Client: The target is the uncharacterized oxidoreductase Rv0484c from Mycobacterium tuberculosis: MTTIGTRKRVAVVTGASSGIGEATARTLAAQGFHVVAVARRADRITALANQIGGTAIVADVTDDAAVEALARALSRVDVLVNNAGGAKGLQFVADADLEHWRWMWDTNVLGTLRVTRALLPKLIDSGDGLIVTVTSIAAIEVYDGGAGYTAAKHAQGALHRTLRGELLGKPVRLTEIAPGAVETEFSLVRFDGDQQRADAVYAGMTPLVAADVAEVIGFVATRPSHVNLDQIVIRPRDQASASRRATHPVR
The starting binder is a nanobody: QVQLVESGGGSVQAGGSLRLSCVASGDIRRFPVVGWFRQAPGKEREGVAALKRLFSLTYYADSVKGRFTVSLDNAKNTVYLQMNSLKPEDTALYYCAAPETFSKDDDDDDDPLYWGQGTQVTVSA

Predicted complex (target, then binder):
């Protein structure tokens, strides 16, 4: 059972070790939630949990046993943020790598399903549950080289929308957040030491930062229980779609 | 096994320019992100620049911002690092590296990183 020093509402955030997940964990903690940070990297989420007064639980969303253990460790869940996910490759369909496709499906689609179905009874029992699924504009658009990722993200969206209908009459709201380009710490230049980091310099477009998305999730999480925000698409101003953008001189 | 091969290093006087190349042994489309790193003698390896191919986002270390430019030539299966206004402190062994994964929440301890063998850049005062 999760140890909670207060009677705070509990928010579970998957993929919490960096990027949108980390920013969301911090935002929800600042709003008074007890945050359960879930990710594969123990050191990262333990540090985060210590900073925000939350709980760290190591789990890979592709691992049935780890997800079942996550569910058993929690006595209540009020908010679930399905953020864990990723993409592999940009090969054209003719050159597709089936292992990349399987990985994207298992991580984005089945990973979301595993966590959601494991925690759903507790979300219902909370009496005012919320499921936030972080998809992508790849859930509503396609682009060259994106077949595997867009297929997985469209399927993740379909899963979310199907569940929305199935939960009609139950006290659980569902919101899809579909971001465009987000500046994230990319894995190649994640910096050793606390005082060095790569500065993100935009190639003529200012992407979102993780906090921009997290603030929207925080807004969703604090709406009255009768208000369902069904889908929110958030893009950089200069990005009209996955393939259409304006560029400006690098600043 | 995928290999990345760097080239274009050499010796140059301060204020000069060099262009490094990184060629993948397979389809460069396998790598949605390609990055450049450097390591000077006696110092830790540091990130220099990266290209995230989706949305054409580029990243630069503060120390090289405005002087270095990363770019891609799909026809040649090559990522470039254009280095202008070189300084002695840019002297280092330069590597390209690429993961197979990109994610807004990715943790790269579990993802393979493919590294080249490096190309030496020496900038004399």
């Amino acid at each position: 059972m999760t140890t909670i020093g207060t009677r705070k509402r509990v928010a579970v955030v998957t993929g919490a070790s960096s990027g949108i997940g980390e920013a969301t964990a911090r935002t929800l903690a600042a709003q008074g939630f007890h945050v359960v940070a879930v990710a594969r990297r123990a050191d990262r989420i333990t540090a985060l949990a210590n900073q925000i007064g939350g709980t760290a639980i190591v789990a890979d969303v592709t691992d049935d046993a780890a997800v079942e253990a996550l569910a058993r460790a929690l006595s209540r869940v009020d908010v679930l943020v399905n953020n864990a996910g990723g993409a592999k490759g940009l090969q054209f369909v003719a050159d597709a790598d089936l292992e990349h496709w399987r990985w994207m499906w298992d991580t984005n689609v089945l990973g979301t399903l595993r966590v959601t179905r494991a925690l759903l009874p507790k979300l219902i029992d909370s009496g005012d549950g919320l499921i936030v699924t972080v998809t992508s504009i790849a859930a509503i658009e396609v682009y060259d080289g994106g077949a595997g990722y867009t297929a997985a993200k469209h399927a993740q969206g379909a899963l979310h929308r199907t569940l929305r209908g199935e939960l009609l009459g139950k006290p659980v709201r569902l919101t899809e957040i579909a971001p465009g380009a987000v500046e994230t710490e990319f894995s190649l230049v994640r910096f050793d030491g606390d005082q060095q980091r790569a500065d993100a310099v935009y190639a003529g477009m200012t992407p979102l930062v993780a906090a921009d998305v997290a603030e929207v999730i925080g807004f969703v999480a604090t709406r009255p229980s009768h208000v369902n925000l069904d889908q929110i698409v958030i893009r950089p101003r200069d990005q009209a779609s996955a393939s259409r953008r304006a560029t400006h001189p690098v600043r | 096994q995928v290999q990345l091969v760097e080239s274009g290093g050499g010796s140059v006087q301060a204020g000069g320019s060099l262009r490094l190349s990184c060629v993948a042994s397979g389809d460069i489309r396998r790598f949605p992100v390609v990055g450049w790193f450097r390591q000077a003698p006696g110092k830790e390896r540091e990130g220099v620049a990266a290209l995230k191919r989706l949305f054409s986002l580029t990243y630069y270390a503060d120390s090289v911002k405005g002087r270095f430019t990363v770019s891609l030539d799909n026809a040649k299966n090559t990522v470039y690092l254009q280095m202008n206004s070189l300084k002695p402190e840019d002297t280092a062994l330069y590597y390209c590296a690429a993961p197979e994964t990109f994610s807004k929440d990715d943790d790269d301890d579990d993802d393979p990183l493919y590294w080249g063998q490096g190309t030496q850049v020496t900038v004399s005062a």
The structures and the effects discussed here all come from a computer model's predictions; none has been measured.

Client: The first candidate is Phe102Leu/Asp106Phe, both in CDR3, with residues numbered sequentially along each chain. In the starting design, binder Phe102 pairs backbone to backbone with target Ala87 and packs against it. Binder Asp106 forms a salt bridge with target Arg40, and its backbone hydrogen-bonds to Ser18. Does this pair damage binding?

Consultant: It doesn't; binding is predicted to improve, and both mutations carry forward. Leu102 keeps the backbone pairing with Ala87, while Phe106 gives up the salt bridge and lies against target Arg190. A plausible reason is that an aromatic ring suits the flat, greasy part of an arginine side chain, though the two changes are not separated.

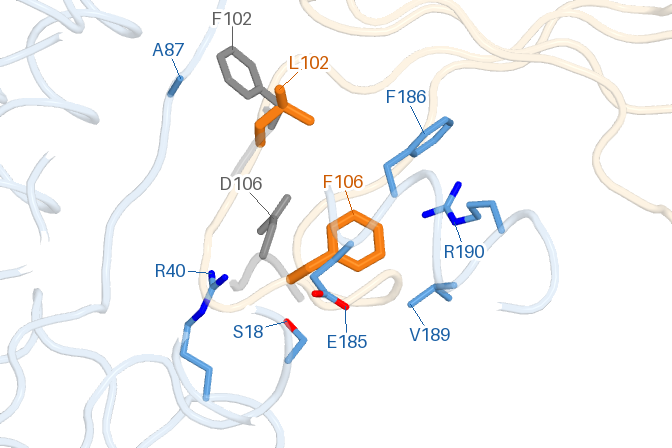
Phe102Leu and Asp106Phe, with old side chains in gray, new ones in orange and target residues, including Arg40, Ala87 and Arg190, in blue. These views use one predicted model apiece and draw its polar contacts as dashes; only those that persist from model to model count as bonds in the text.

Client: Next, Leu102Met/Asp108Val. In the incumbent, Leu102 holds the backbone pairing with Ala87, and Asp108, also in CDR3, forms a salt bridge with target Arg190. Does the change compromise recognition?

Consultant: Yes, the model expects recognition to be compromised, so the incumbent stays. Met102 keeps its backbone pairing, but Val108 hardly reaches Arg190, and the whole binder shifts in its predicted position. Losing a negative charge beside an arginine is the likelier cause, although the methionine cannot be cleared.

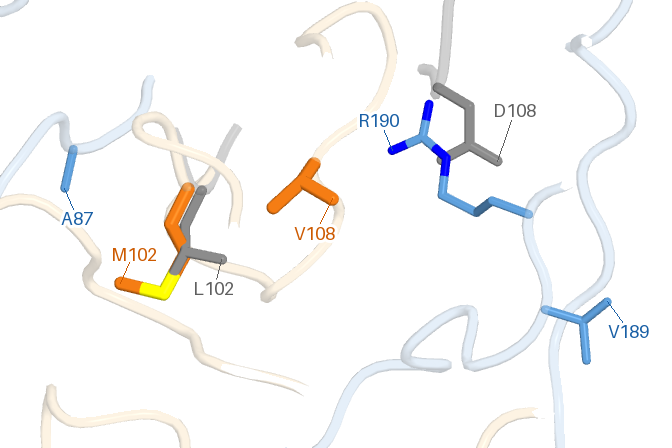
Leu102Met and Asp108Val beside target residues Ala87, Val189 and Arg190.

Client: Where does Phe55Asn/Asp107Pro stand relative to the incumbent? Phe55, in CDR2, packs on target Ile137, Gly180, Ala181, Gln239 and Ala242, and its backbone hydrogen-bonds to Arg245. Asp107, in CDR3, forms a salt bridge with target Arg41.

Consultant: Behind it, by prediction, so neither mutation is kept. Asn55 retains only the backbone bond to Arg245, and Pro107 has little contact with Arg41. Both a greasy contact and a charge pair disappear, and this candidate cannot say which matters more.

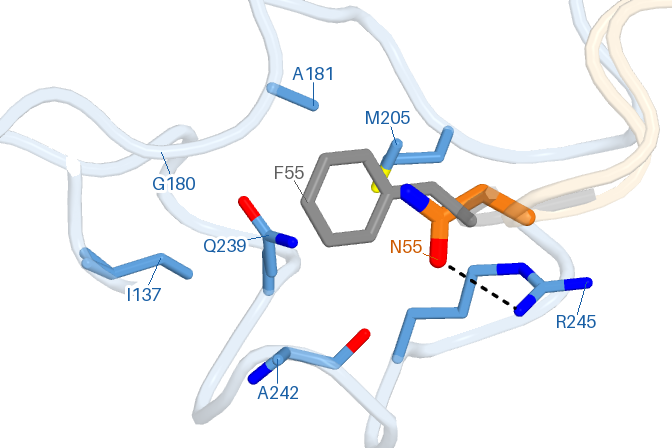
Phe55Asn near target residues Ile137, Ala181, Gln239, Ala242 and Arg245.

Client: Now Pro32Tyr/Ser56Trp. Pro32, in CDR1, packs on target Leu90, while Ser56, in CDR2, has only slight contact with Arg245. Is binding damaged?

Consultant: It is; binding is predicted to suffer, and the incumbent stands. Yet the contacts grow: Tyr32 reaches Ala87, Lys88, Gly89 and Leu90, with a side-chain hydrogen bond to the backbone of Gly89, and Trp56 packs on Arg245. The contacts therefore don't explain the loss. Perhaps two bulky aromatics carry a fitting cost that the contact list doesn't show.

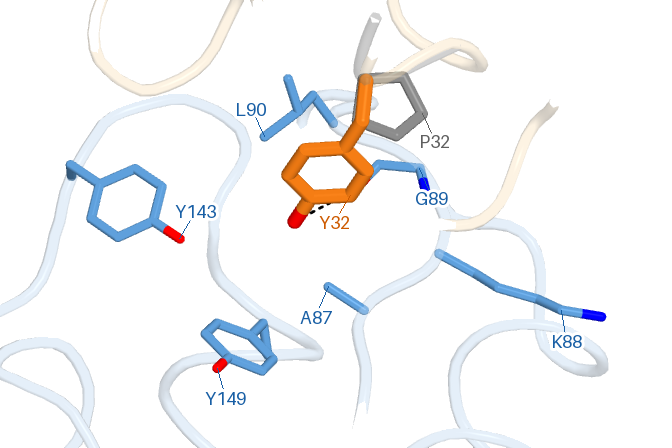
Pro32Tyr near target residues Ala87, Lys88, Gly89 and Leu90.

Client: Asp107Tyr comes alone. Asp107 packs on target Arg41 and forms a salt bridge with it. Does a tyrosine here compromise recognition?

Consultant: Yes, and by a large margin in the predictions; Asp107 stays. The model cannot place Tyr107 with confidence, so no new contact can be relied on. Like the proline tried here earlier, tyrosine lacks the negative charge that answers Arg41, which may be part of the problem.

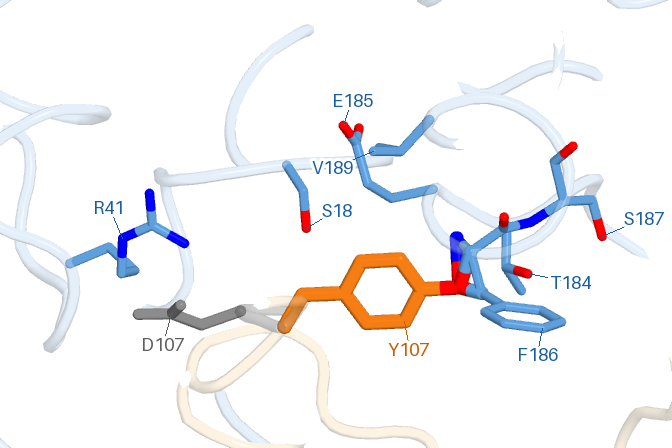
Asp107Tyr with nearby target residues Arg41, Glu185, Phe186 and Val189.

Client: And the Lys104Ser candidate, where does it stand? Lys104, in CDR3, packs on target Asn83 and Gly85 and pairs backbone to backbone with Gly85. It also sits close to target Lys153, which carries the same charge.

Consultant: Ahead of the incumbent, by prediction, and it becomes the new one. Ser104 keeps the backbone pairing, and its side chain hydrogen-bonds to the backbones of Asn83 and Gly85. Its own backbone also bonds to Ser18. Removing a positive charge from the neighborhood of Lys153 probably helps, along with the small polar side chain.

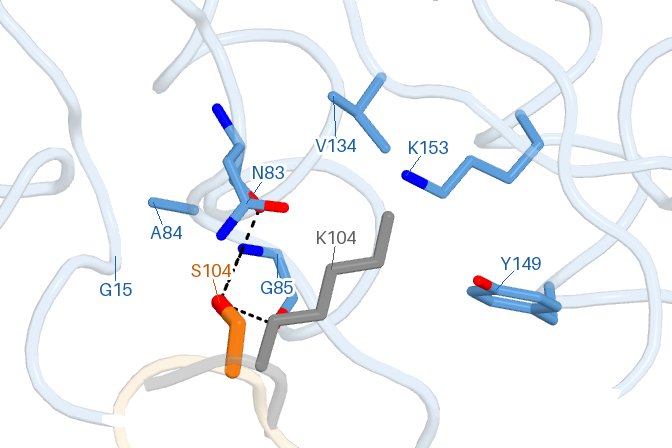
Lys104Ser near target residues Asn83, Gly85 and Lys153.

Client: Phe55Asn returns, now with Thr101Val. Phe55 still packs on target Ile137, Gly180, Ala181 and Ala242. Thr101, in CDR3, hydrogen-bonds to Lys88 and packs on Trp103. Does the pair damage binding?

Consultant: It doesn't; binding is predicted to be about the same, so the incumbent is unchanged. Asn55 keeps its backbone bond to Arg245 but loses the greasy packing. Val101 swaps the hydrogen bond for packing on Lys88 and stays against Trp103. Valine is close to threonine in size, which may explain why that contact survives.

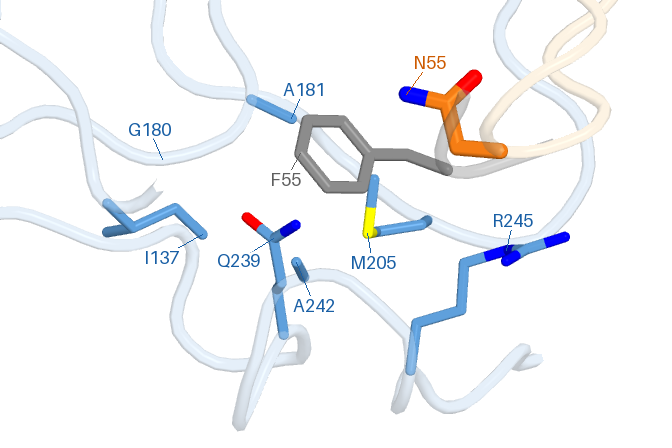
Phe55Asn near target residues Ile137, Ala181, Ala242 and Arg245.

Client: What about Lys52Asp/Phe55Asn? Lys52, in CDR2, packs on target Thr184, and Phe55 makes the contacts just described. Is recognition compromised?

Consultant: No, recognition is predicted to improve, and both mutations carry forward. Asp52 hardly touches Thr184. Asn55 still packs on Ala181 and keeps its backbone bond to Arg245, while neighboring Ser56 now packs on Arg245. A negative charge in place of a positive one may suit a surface containing Arg245, but no direct contact proves it, and the pair must share the credit.

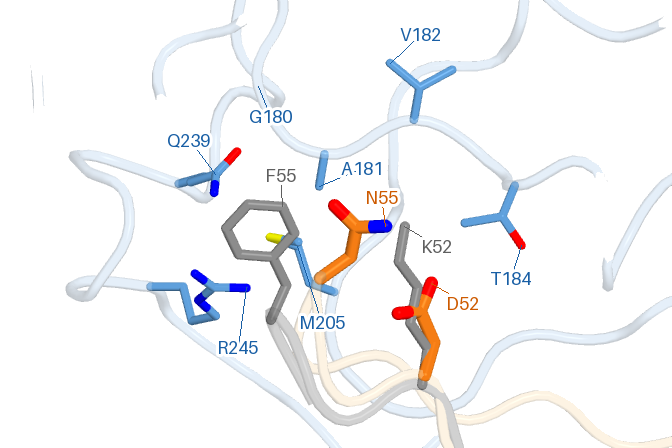
Lys52Asp and Phe55Asn near target residues Ala181, Thr184 and Arg245.

Client: Where does Pro99Asp/Thr101Val stand? Pro99, in CDR3, packs on target Phe186; Thr101 hydrogen-bonds to Lys88 and packs on Trp103.

Consultant: Level with the incumbent, the model suggests, so nothing changes. Asp99 still packs on Phe186 and adds a salt bridge with Arg190, and Val101 packs on Lys88 and Trp103. The contacts don't show why the extra salt bridge brings no gain; small losses elsewhere, such as Leu57 leaving Met205, may offset it.

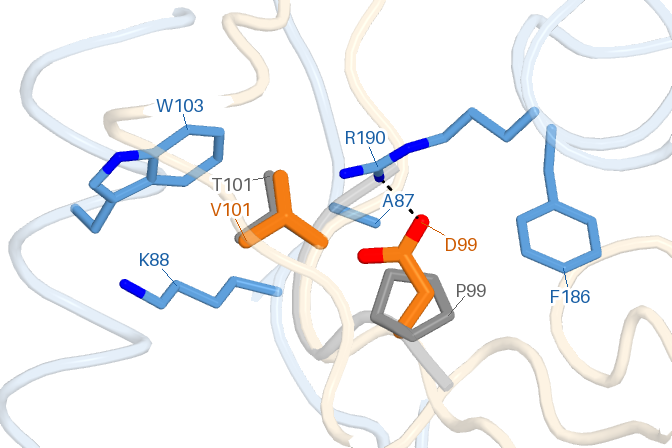
Pro99Asp and Thr101Val near target residues Lys88, Trp103, Phe186 and Arg190.

Client: Val33Ile/Thr101Val is next. Val33, in CDR1, packs on target Phe186, and Thr101 has the same contacts as before. Does this damage binding?

Consultant: It does; binding is predicted to suffer badly, and the incumbent stays. Ile33 still packs on Phe186, and Val101 behaves as before. Elsewhere, binder Phe37 loses Phe186, Leu102 loses Thr184, and Thr58 loses its backbone pairing with Ala203. Since Thr101Val has been in two pairs that broke even, suspicion falls on the bulkier isoleucine, without proof.

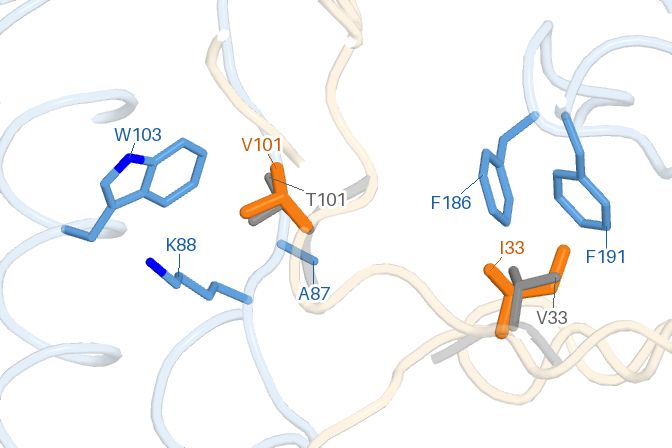
Val33Ile and Thr101Val near target residues Lys88, Trp103 and Phe186.

Client: Does Ser56Gly/Thr101Val compromise recognition? Ser56 now hydrogen-bonds to target Arg245 and packs on it; Thr101 is as before.

Consultant: Yes, recognition is predicted to weaken, and the incumbent holds. Gly56 has hardly any contact with Arg245, while Val101 again packs on Lys88 and Trp103. Glycine has no side chain to replace serine's hydrogen bond, a likely reason for the loss.

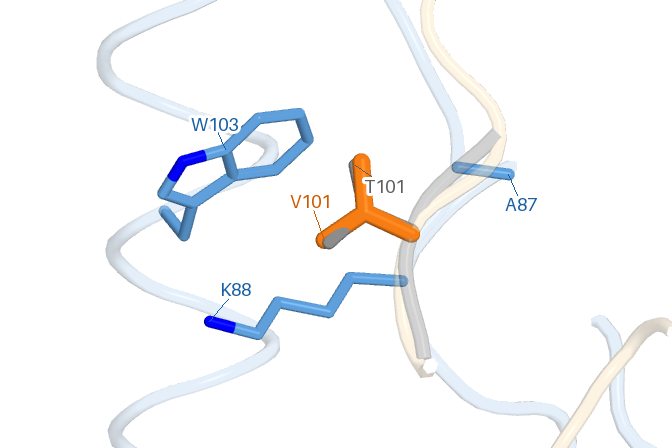
Thr101Val near target residues Ala87, Lys88 and Trp103.

Client: Take Ser103Asp. Ser103, in CDR3, uses its side chain to hydrogen-bond to the backbone of target Gly85. Where does the aspartate variant stand?

Consultant: Far behind the incumbent in the predictions, so Ser103 remains. Asp103 forms a salt bridge with Arg40 and packs on Trp103, but the bond to Gly85 is gone. The new charge pair evidently doesn't make up for it; perhaps this spot favors a smaller side chain.

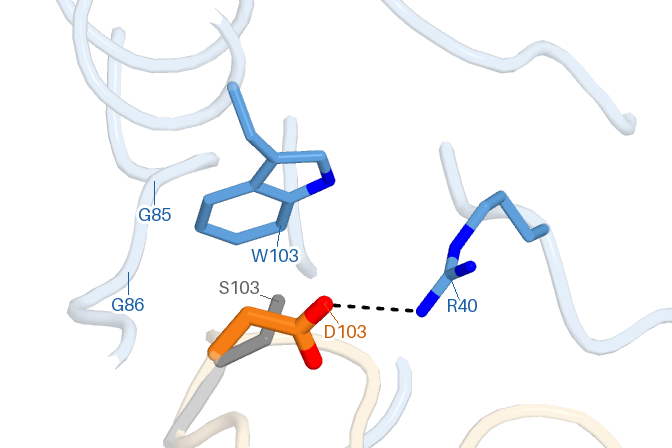
Ser103Asp near target residues Arg40, Gly85 and Trp103.

Client: Leu102Ala/Ser103Asn tests the same stretch. Leu102 pairs backbone to backbone with target Ala87 and packs on Thr184; Ser103 bonds to Gly85. Is binding damaged?

Consultant: It is, severely, according to the model, and both mutations are dropped. Ala102 keeps the backbone pairing but not the Thr184 contact, and Asn103 makes only slight contact with Gly85. Ser104 also loses its bonds to Gly85. Lost side-chain bulk at 102 and the lost serine bond at 103 could both contribute.

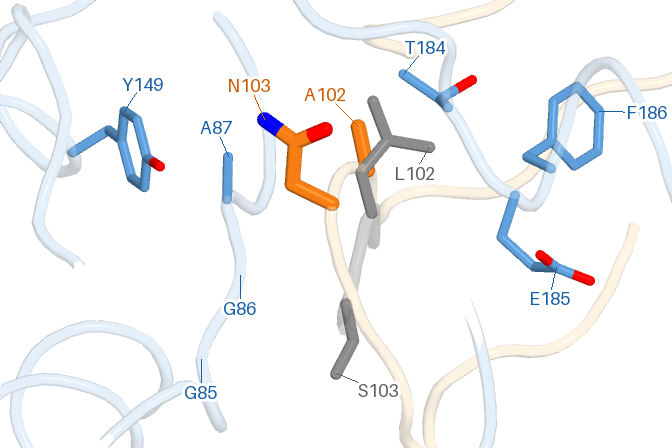
Leu102Ala and Ser103Asn near target residues Gly85, Ala87 and Thr184.

Client: Consider Glu100Gly/Asp111Gly, both in CDR3. Glu100 pairs backbone to backbone with target Gly89. Asp111 forms a salt bridge with Arg40, and its backbone bonds to Arg190. Is recognition compromised?

Consultant: Yes, and heavily, by prediction; the incumbent stays. Neither glycine is placed with confidence. Glycine makes a loop more flexible, and at 111 it also removes the charge facing Arg40, so either change could be responsible.

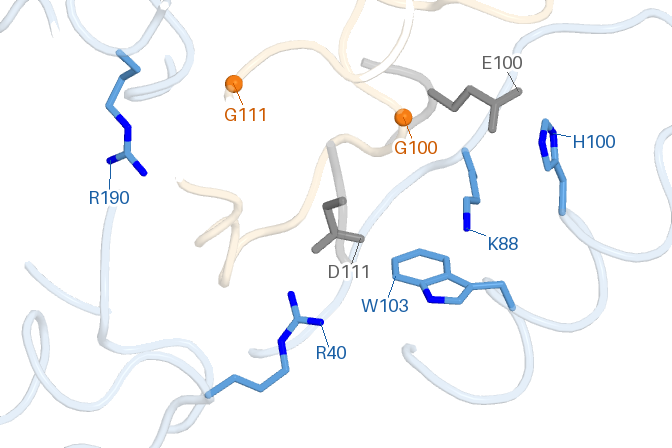
Glu100Gly and Asp111Gly near target residues Arg40, Lys88, Trp103 and Arg190.

Client: Which design is best overall, then?

Consultant: The incumbent carrying Lys52Asp, Phe55Asn, Phe102Leu, Lys104Ser and Asp106Phe. It is predicted to be far better than the start, with moderate confidence in its interface.
Final binder sequence: QVQLVESGGGSVQAGGSLRLSCVASGDIRRFPVVGWFRQAPGKEREGVAALDRLNSLTYYADSVKGRFTVSLDNAKNTVYLQMNSLKPEDTALYYCAAPETLSSDFDDDDDPLYWGQGTQVTVSA

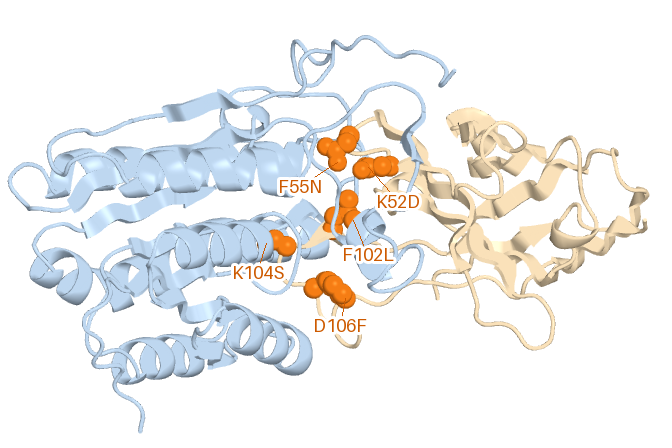
The whole final complex, with the target in pale blue, the binder in pale orange and the side chains that differ from the start as orange spheres.

Client: What does this target want from a binder?

Consultant: The predictions favor a CDR3 that combines backbone pairing, small polar side chains and well-placed acids. Positions 102 to 104 run along target residues 83 to 87. Leucine at 102 is the best choice so far, though its alternatives were only tested in pairs. Serine suits 103, where aspartate alone fails badly, and 104, where it outperforms lysine on its own.

The target's arginines call for negative charge: keep Asp107 for Arg41, Asp108 for Arg190 and Asp111 for Arg40. Only the case for 107 includes a single-mutation test. Acid is not a universal answer, as Ser103Asp shows, and Phe106 against Arg190 belongs to a winning pair.

In CDR2, Asp52 with Asn55 is favored as a combination; Asn55 without Asp52 never came out ahead. Keep Ser56 near Arg245, since both tryptophan and glycine there belonged to losing pairs. In CDR1, a compact valine at 33 looks safer than isoleucine against Phe186, and Pro32 safer than tyrosine, with the same doubt about pairs. Position 101 appears to tolerate threonine or valine.

Avoid adding bulk merely to gain contacts, placing lysine near Lys153, or putting glycine at 100 and 111 together.